# Exploring a minibinder's interface with a thioredoxin domain

The target is a thioredoxin domain-containing protein from Betaproteobacteria.

Target sequence: MKKWLIVFSLLSGFVQAETAIFSAQLPDLKNKIQAISQWKGKPLIVNFWATWCGPCREEIPEFIALQKQYAGKVQFIGIAIDEQKDVAAFSKQYGINYPILTGEANAMELMRKEGNQLGGLPFTAIYNAKGERIAIELGRLKKEKLENYLKELTRK

Starting binder: QSERDKLFRDALREFKKLSRKVEDKPSDKSKKEFRKFFNKMKKEMPNEPFYVAMKRQYNHLMQ

A model of the two together, with the target as the first chain:
């Protein structure tokens, strides 16, 4: 019985490969395809958003500040489900300091696979350095709550 | 399928335009225009993915 569970754990390519996020490839703001797997190996904060989403805009300055504080220890990325030109303009205006990728139907499906079945925004998925999804946050994620995650992910 | 995707993209673009107008210049006129569009979109596009996000933004701006 325990040996069978160990075999399941070794076959847990399913679990480790919550293949949705680390198998995804999306264009950046220069329209160059980026594999999200390049950011595996550190704690990863993936934020799904759109330029027209008010609560998304409210949390982004806090994300910018925390990315700056945790640079080198944690990686933030944004996945904007929106038109690339509008996202590029918004990113420049707000001074977003972490990678931004864009998508449409494919990014919506990716978000659903990562635990957002209804498709609400903003949505933040949080991964440890092993690539395991440890939390999801539906709706605006306040700085204090995100900081608690970051402290836990970077302890030691 | 293709026509449905096009309908969704067109609706999203119009949603962005009207929601921006209400946000930048709130008035009875801009809100009435946005409400009329949103009601039409809701009737024509039930169960679309992303509708939850659109509805949340609509409610945010209209309250």
């Amino acid at each position: 019985m325990k040996k069978w569970l160990i075999v399941f754990s070794l076959l847990s390519g399913f679990v480790q490969a919550e293949t949705a996020i680390f198998s995804a490839q999306l264009p950046d703001l220069k329209n160059k395809i980026q594999a999200i797997s390049q950011w595996k190996g550190k704690p990863l904060i993936v934020n799904f958003w759109a330029t027209w989403c008010g609560p998304c805009r409210e949390e982004i300055p806090e994300f910018i500040a925390l990315q700056k504080q945790y640079a080198g220890k944690v990686q933030f990325i944004g996945i904007a489900i929106d038109e690339q030109k509008d996202v590029a303009a918004f990113s420049k205006q707000y001074g977003i300091n972490y990678p931004i990728l864009t998508g449409e139907a494919n990014a919506m499906e990716l978000m659903r696979k990562e635990g957002n079945q209804l498709g609400g925004l903003p949505f933040t998925a949080i991964y440890n350095a092993k690539g395991e999804r440890i939390a999801i946050e539906l709706g605006r994620l306040k700085k204090e709550k995100l900081e608690n995650y970051l402290k836990e992910l970077t302890r030691k | 399928q293709s026509e449905r995707d096009k309908l969704f993209r067109d609706a999203l673009r119009e949603f962005k335009k009207l929601s921006r107008k209400v946000e930048d210049k709130p008035s009875d006129k801009s809100k009435k225009e946005f409400r009329k569009f949103f009601n039409k979109m809701k009737k024509e596009m039930p169960n679309e993915p992303f509708y939850v996000a659109m509805k949340r933004q609509y409610n945010h701006l209209m309250q």

All structures and binding effects here are computed rather than measured, and may be mistaken.

## Mutant 1

Q: What does R56->Q + H60->Y do in the binder's third helix?

A: Predicted binding is improved, and both substitutions are kept. Neither original residue holds a steady contact. Now Q56 hydrogen-bonds to the backbone of target L121, while Y60 lies against target G54, P55 and E58 and hydrogen-bonds to E58. Either substitution could supply the gain.

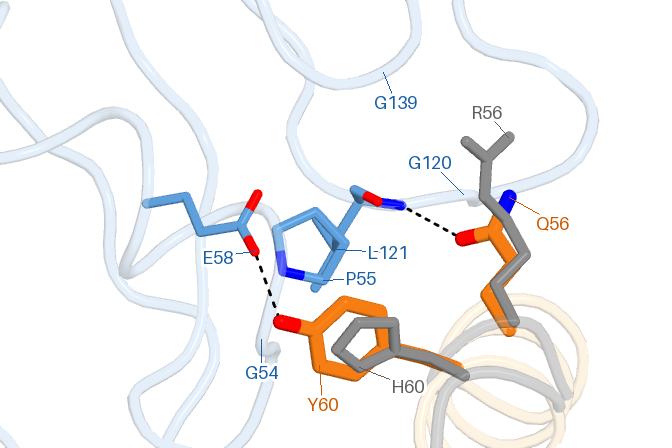
R56->Q + H60->Y near target G54, P55, E58 and L121, with old side chains gray, new ones orange and target residues blue. In every panel, a dashed line is a polar contact in that particular model; the discussion ignores those that don't recur across predictions.

## Mutant 2

Q: How does a larger ring, F50->W, fare in helix 3?

A: Predicted binding is about unchanged from the best design so far, so F50 stays. Phenylalanine touches target I81 and M108, whereas tryptophan touches A105 and M108, apparently an even trade of nonpolar contacts.

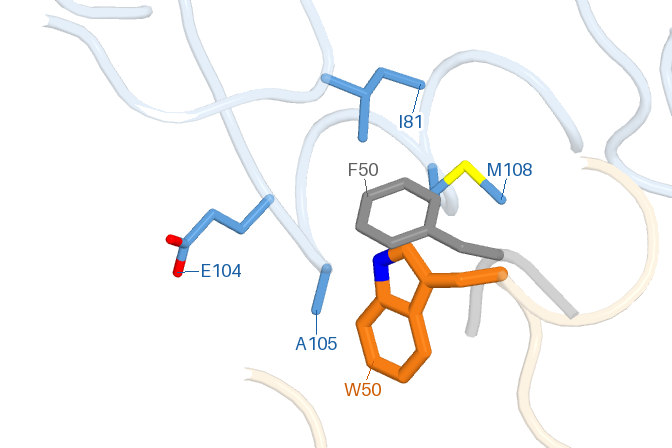
F50->W beside target I81, A105 and M108.

## Mutant 3

Q: What follows from K16->M + F50->V, in helices 1 and 3?

A: Predicted affinity is lower. Methionine preserves the contact with target W52 but, being uncharged, loses lysine's salt bridges to target D82, E83 and D86. The short valine leaves target I81 and hardly reaches M108. New contacts from binder F8 to target E104, A105 and M108 do not appear to compensate.

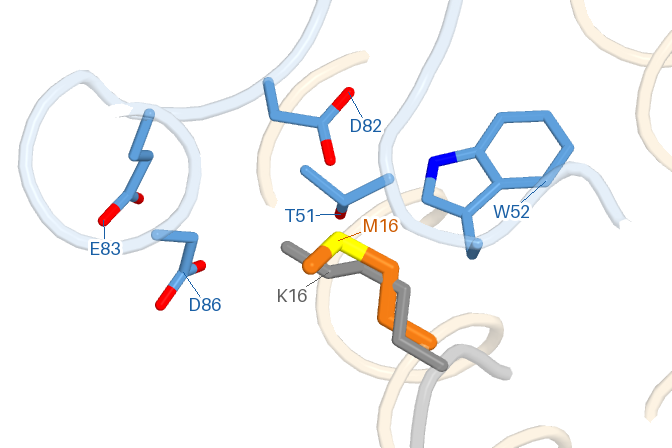
K16->M beside target W52, D82, E83 and D86.

## Mutant 4

Q: What happens when helix 3 takes Q56->L + Q57->F?

A: Predicted binding is much weaker. L56 meets target L118 and F57 remains against target W52 and C53, but the glutamines' hydrogen bonds to the target backbone at L121, W52 and G54 disappear. Binder Y60 also loses its bond to target E58. Nonpolar contact seems a poor replacement for these polar links.

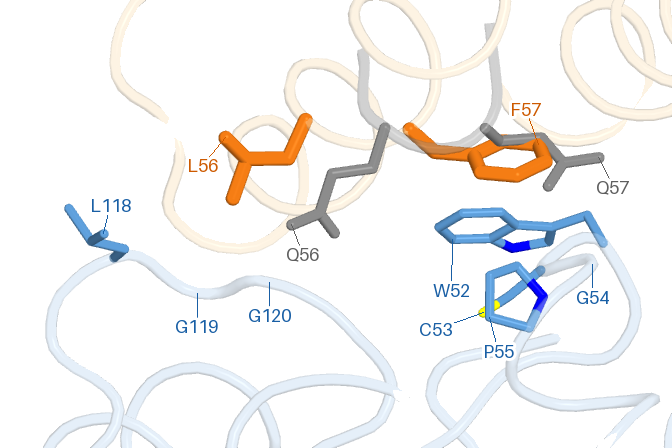
Q56->L + Q57->F near target W52, C53, G54 and L118.

## Mutant 5

Q: And F50->S + Q56->F, in the same helix?

A: The predicted effect is negative. Small, polar S50 gives up target I81 and only grazes M108. F56 rests on target G120 but cannot make glutamine's hydrogen bond to L121. Both losses may contribute.

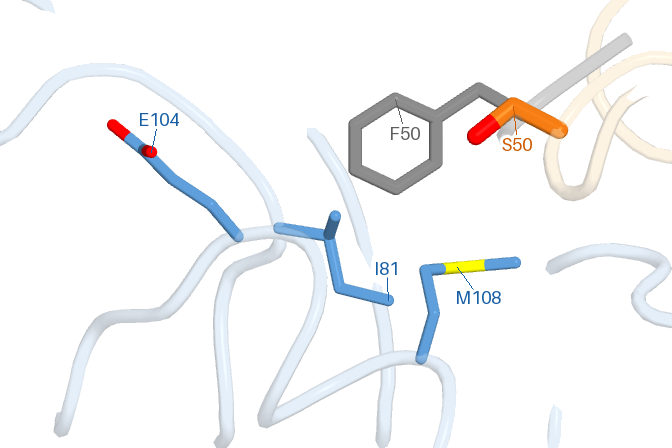
F50->S near target I81, E104 and M108.

## Mutant 6

Q: What is the effect of V52->A + Q57->M, also in helix 3?

A: Predicted binding is reduced. Valine spans target L118, G119 and G120, while alanine reaches only G119. Methionine fits against target W52, C53 and G54 without glutamine's backbone hydrogen bonds, suggesting that filling this space is not enough, though the alanine may share responsibility.

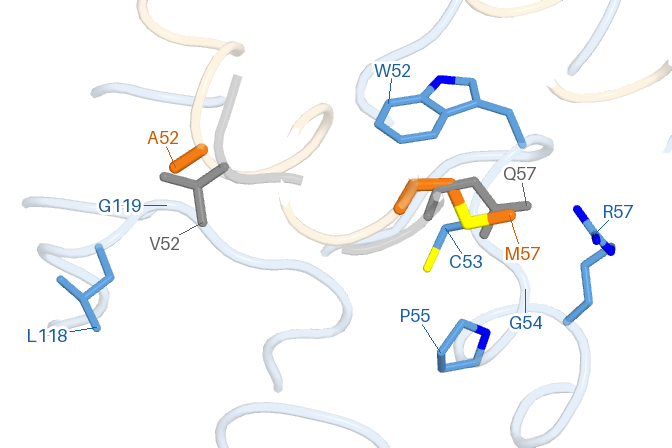
V52->A + Q57->M near target W52, G54, L118 and G119.

## Mutant 7

Q: How does R9->K + F50->L, in helices 1 and 3, turn out?

A: Predicted affinity is higher, making this the best design so far. K9 touches target E104, where arginine had no stable partner. L50 keeps a hydrophobic contact with target M108, though not I81, and binder F8 settles against target E104, A105 and M108. Neither substitution can be credited alone.

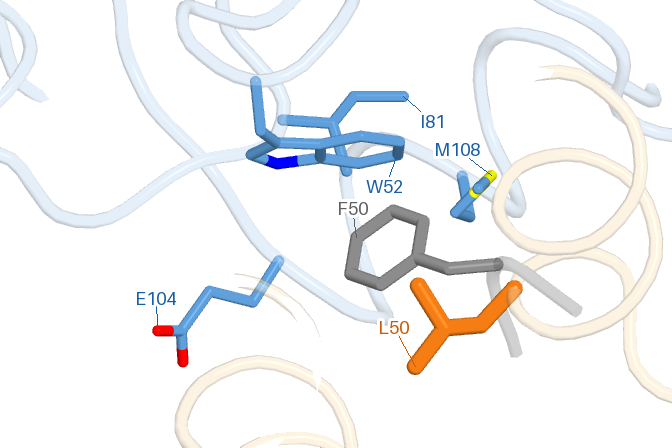
F50->L among target W52, I81, E104 and M108.

## Mutant 8

Q: What does K16->H do in helix 1?

A: It makes predicted binding weaker. Histidine still touches target W52 and hydrogen-bonds to D86, but the salt bridges to target D82, E83 and D86 are gone. This acidic patch probably prefers lysine's reach and positive charge to a shorter, mostly neutral side chain.

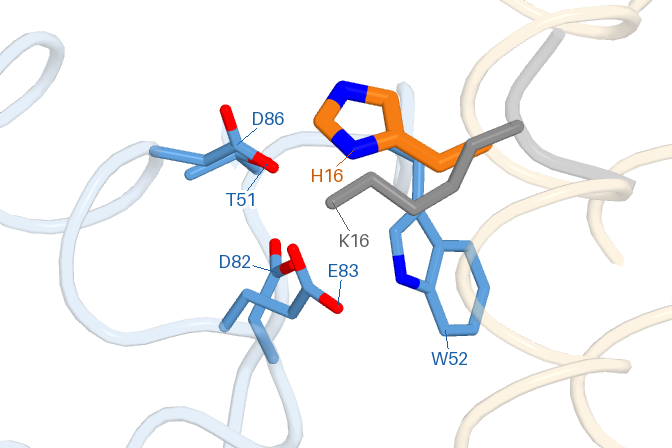
K16->H beside target W52, D82, E83 and D86.

## Mutant 9

Q: What about D5->P + F8->V, early in helix 1?

A: The predicted effect is neutral, and the pair is not kept. D5 only brushes target A105, while binder F8 contacts target I81, E104, A105 and M108. Neither replacement engages the target steadily. Binder M54 gains a contact with target W52, but why losing the ring costs so little is unclear.

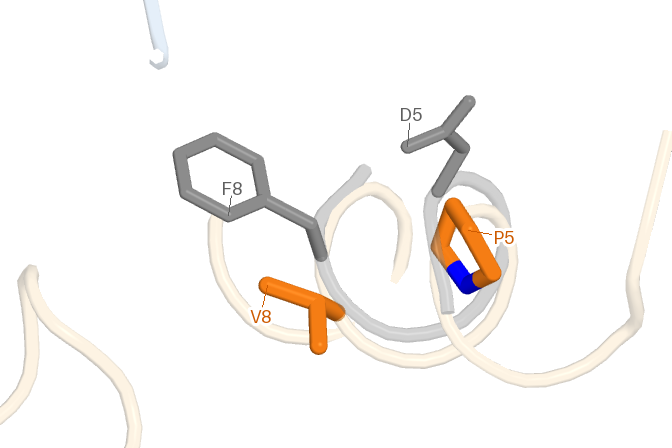
D5->P + F8->V, with the old binder overlaid on the new pose and no target residue near enough to draw.

## Mutant 10

Q: What comes of A53->S + Q56->R in helix 3?

A: Predicted affinity is lower. Serine retains alanine's contacts with target W52 and L121 and adds a hydrogen bond to the L121 backbone. Arginine loses glutamine's bond to that residue and only skims target P55 and L121. Binder F8 and P49 also shed contacts, so the cause may be spread out.

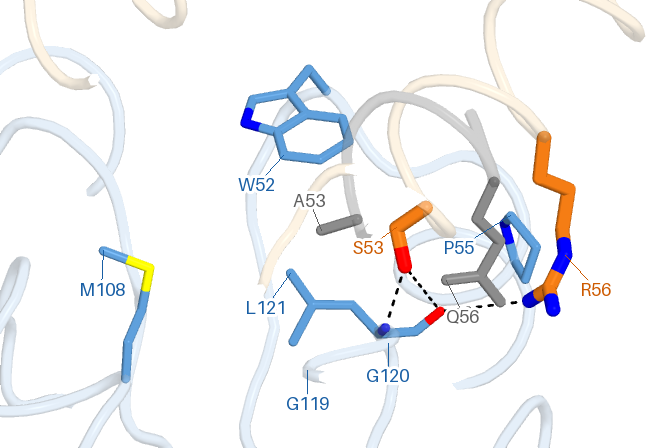
A53->S + Q56->R near target W52, P55 and L121.

## Mutant 11

Q: How does the binder respond to K16->V + Y60->K, in helices 1 and 3?

A: Predicted binding is greatly reduced. V16 touches target W52 but cannot pair with the acidic D82, E83 and D86. K60 forms a salt bridge with target E58, yet gives up tyrosine's fit against G54 and P55. Disturbing both sites may explain the size of the drop.

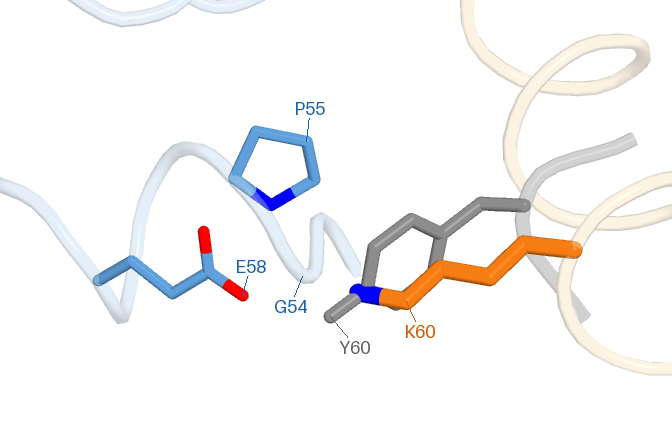
Y60->K beside target G54, P55 and E58.

## Mutant 12

Q: What does R4->Y do near the start of helix 1?

A: Predicted binding is stronger, and Y4 is carried forward. Arginine has no lasting contact, whereas tyrosine leans on target A105, and binder R13 gains close contact with target E83. The ring plausibly helps by covering a small nonpolar surface.

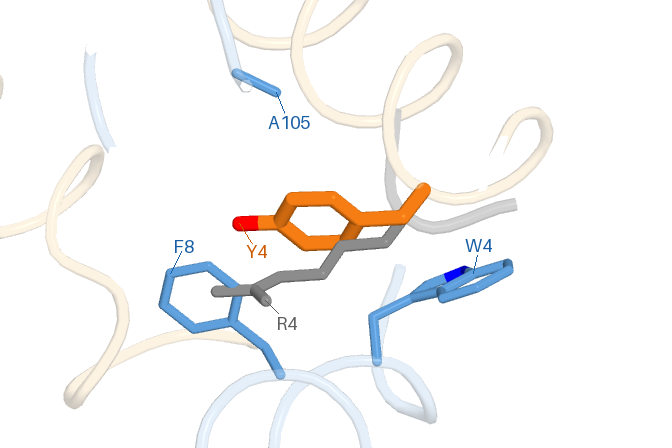
R4->Y near target W4, F8 and A105, with the old binder overlaid on the new pose.

## Mutant 13

Q: What happens with N47->S + Q63->N, in a binder loop and at the chain's end?

A: Predicted affinity is about the same, so neither is adopted. These positions make no steady target contact before or after. Elsewhere, binder K9 gains a salt bridge to target E104, while binder R13 fits less closely against target E83.

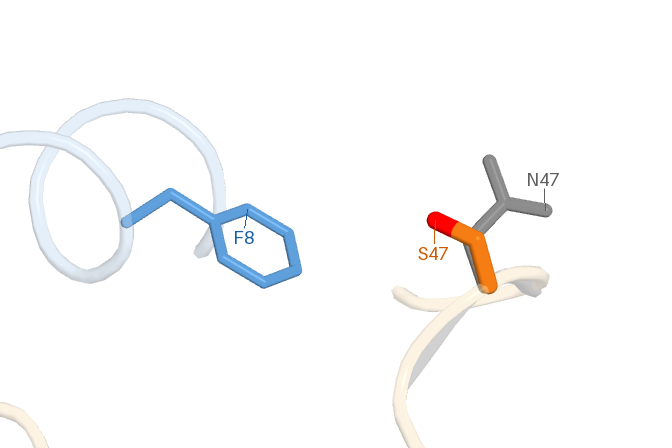
N47->S near target F8.

## Mutant 14

Q: And P46->S + N47->S, in the loop before helix 3?

A: The predicted effect is negative. Neither position holds the target in either version, but the pose shifts: binder Y4 leaves target A105, and binder F8 leaves target I81 and E104, as other contacts form. Removing the rigid proline may loosen the loop, though the contacts alone do not explain the result.

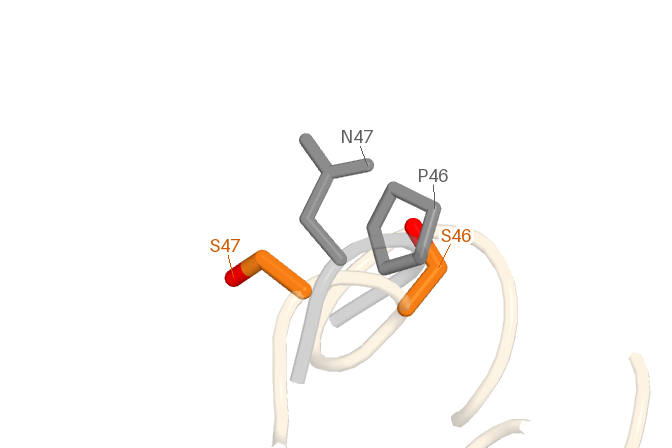
P46->S + N47->S, with the old binder overlaid on the new pose and no target residue within drawing range.

## Mutant 15

Q: How does M45->F + E48->H fare in that loop?

A: Predicted binding is essentially unchanged, and the best design so far stands. Old and new residues alike lack stable target contacts. The binder shifts and loses the same Y4 and F8 contacts as in mutant 14, while its L50 reaches target I81 and its M54 reaches target W52.

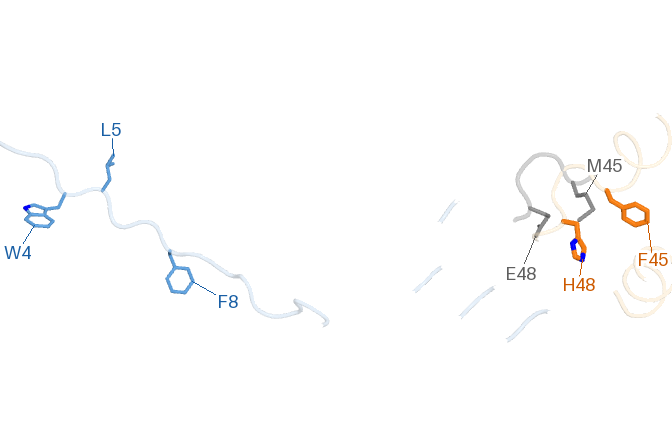
M45->F + E48->H near target W4, L5 and F8.

## Mutant 16

Q: What results from A53->T in helix 3?

A: Predicted affinity is lower. Threonine keeps alanine's contacts with target W52 and L121 and even hydrogen-bonds to the G120 backbone. The contacts show no obvious penalty, but a bulkier, polar side chain may fit poorly between these hydrophobic residues.

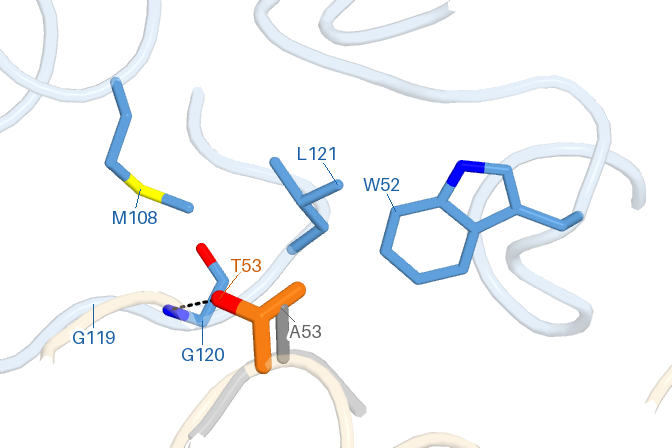
A53->T among target W52, G120 and L121.

## Mutant 17

Q: What does E48->H + L61->A do, in the loop and helix 3?

A: The predicted effect is neutral, and the pair is set aside. Neither position engages the target steadily before or after. The pose moves, costing binder Y4 and F8 contacts, perhaps offset by binder K9 pairing with target E104 and binder L50 meeting target W52 and I81.

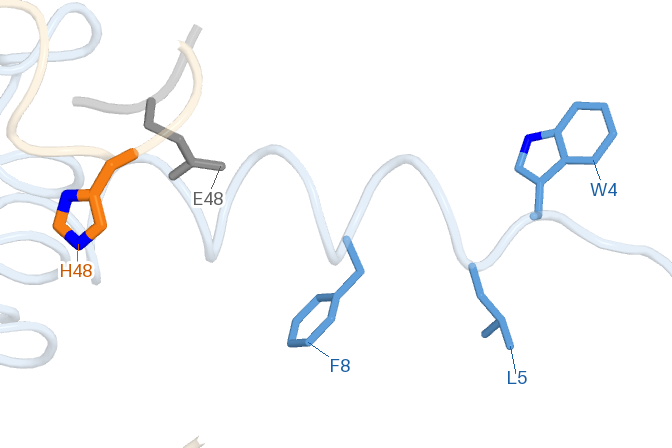
E48->H near target W4, L5 and F8.

## What the predictions favor

The best design overall is mutant 12, carrying R4->Y + R9->K + F50->L + R56->Q + H60->Y. Its predicted binding is much stronger than that of the starting binder.

Final sequence: QSEYDKLFKDALREFKKLSRKVEDKPSDKSKKEFRKFFNKMKKEMPNEPLYVAMKQQYNYLMQ

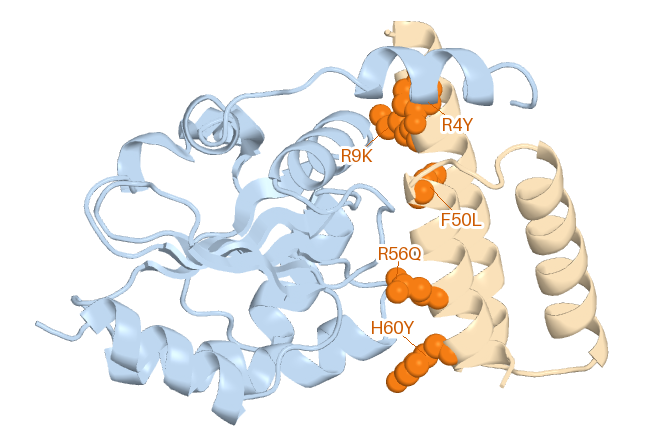
The final complex, with the target pale blue, the binder pale orange and side chains that differ from the start as orange spheres.

In helix 1, the predictions favor a long, positive side chain at position 16, facing target D82, E83 and D86, and tyrosine at 4, beside target A105. Binder L12 and F15 cover target W52, and binder R13 and E23 form salt bridges with target E83 and R57, though these binder positions are untested.

In helix 3, they favor glutamines at 56 and 57 to hydrogen-bond with the target backbone, and tyrosine at 60 against target G54, P55 and E58. Position 50 appears to need a sizeable hydrophobic residue for target M108, with valine suiting 52 and a small alanine 53. Much of this rests on paired substitutions.

The predictions argue against removing the binder's charge at 16, making 56 or 57 nonpolar, putting a larger polar residue at 53 and, less certainly, replacing P46.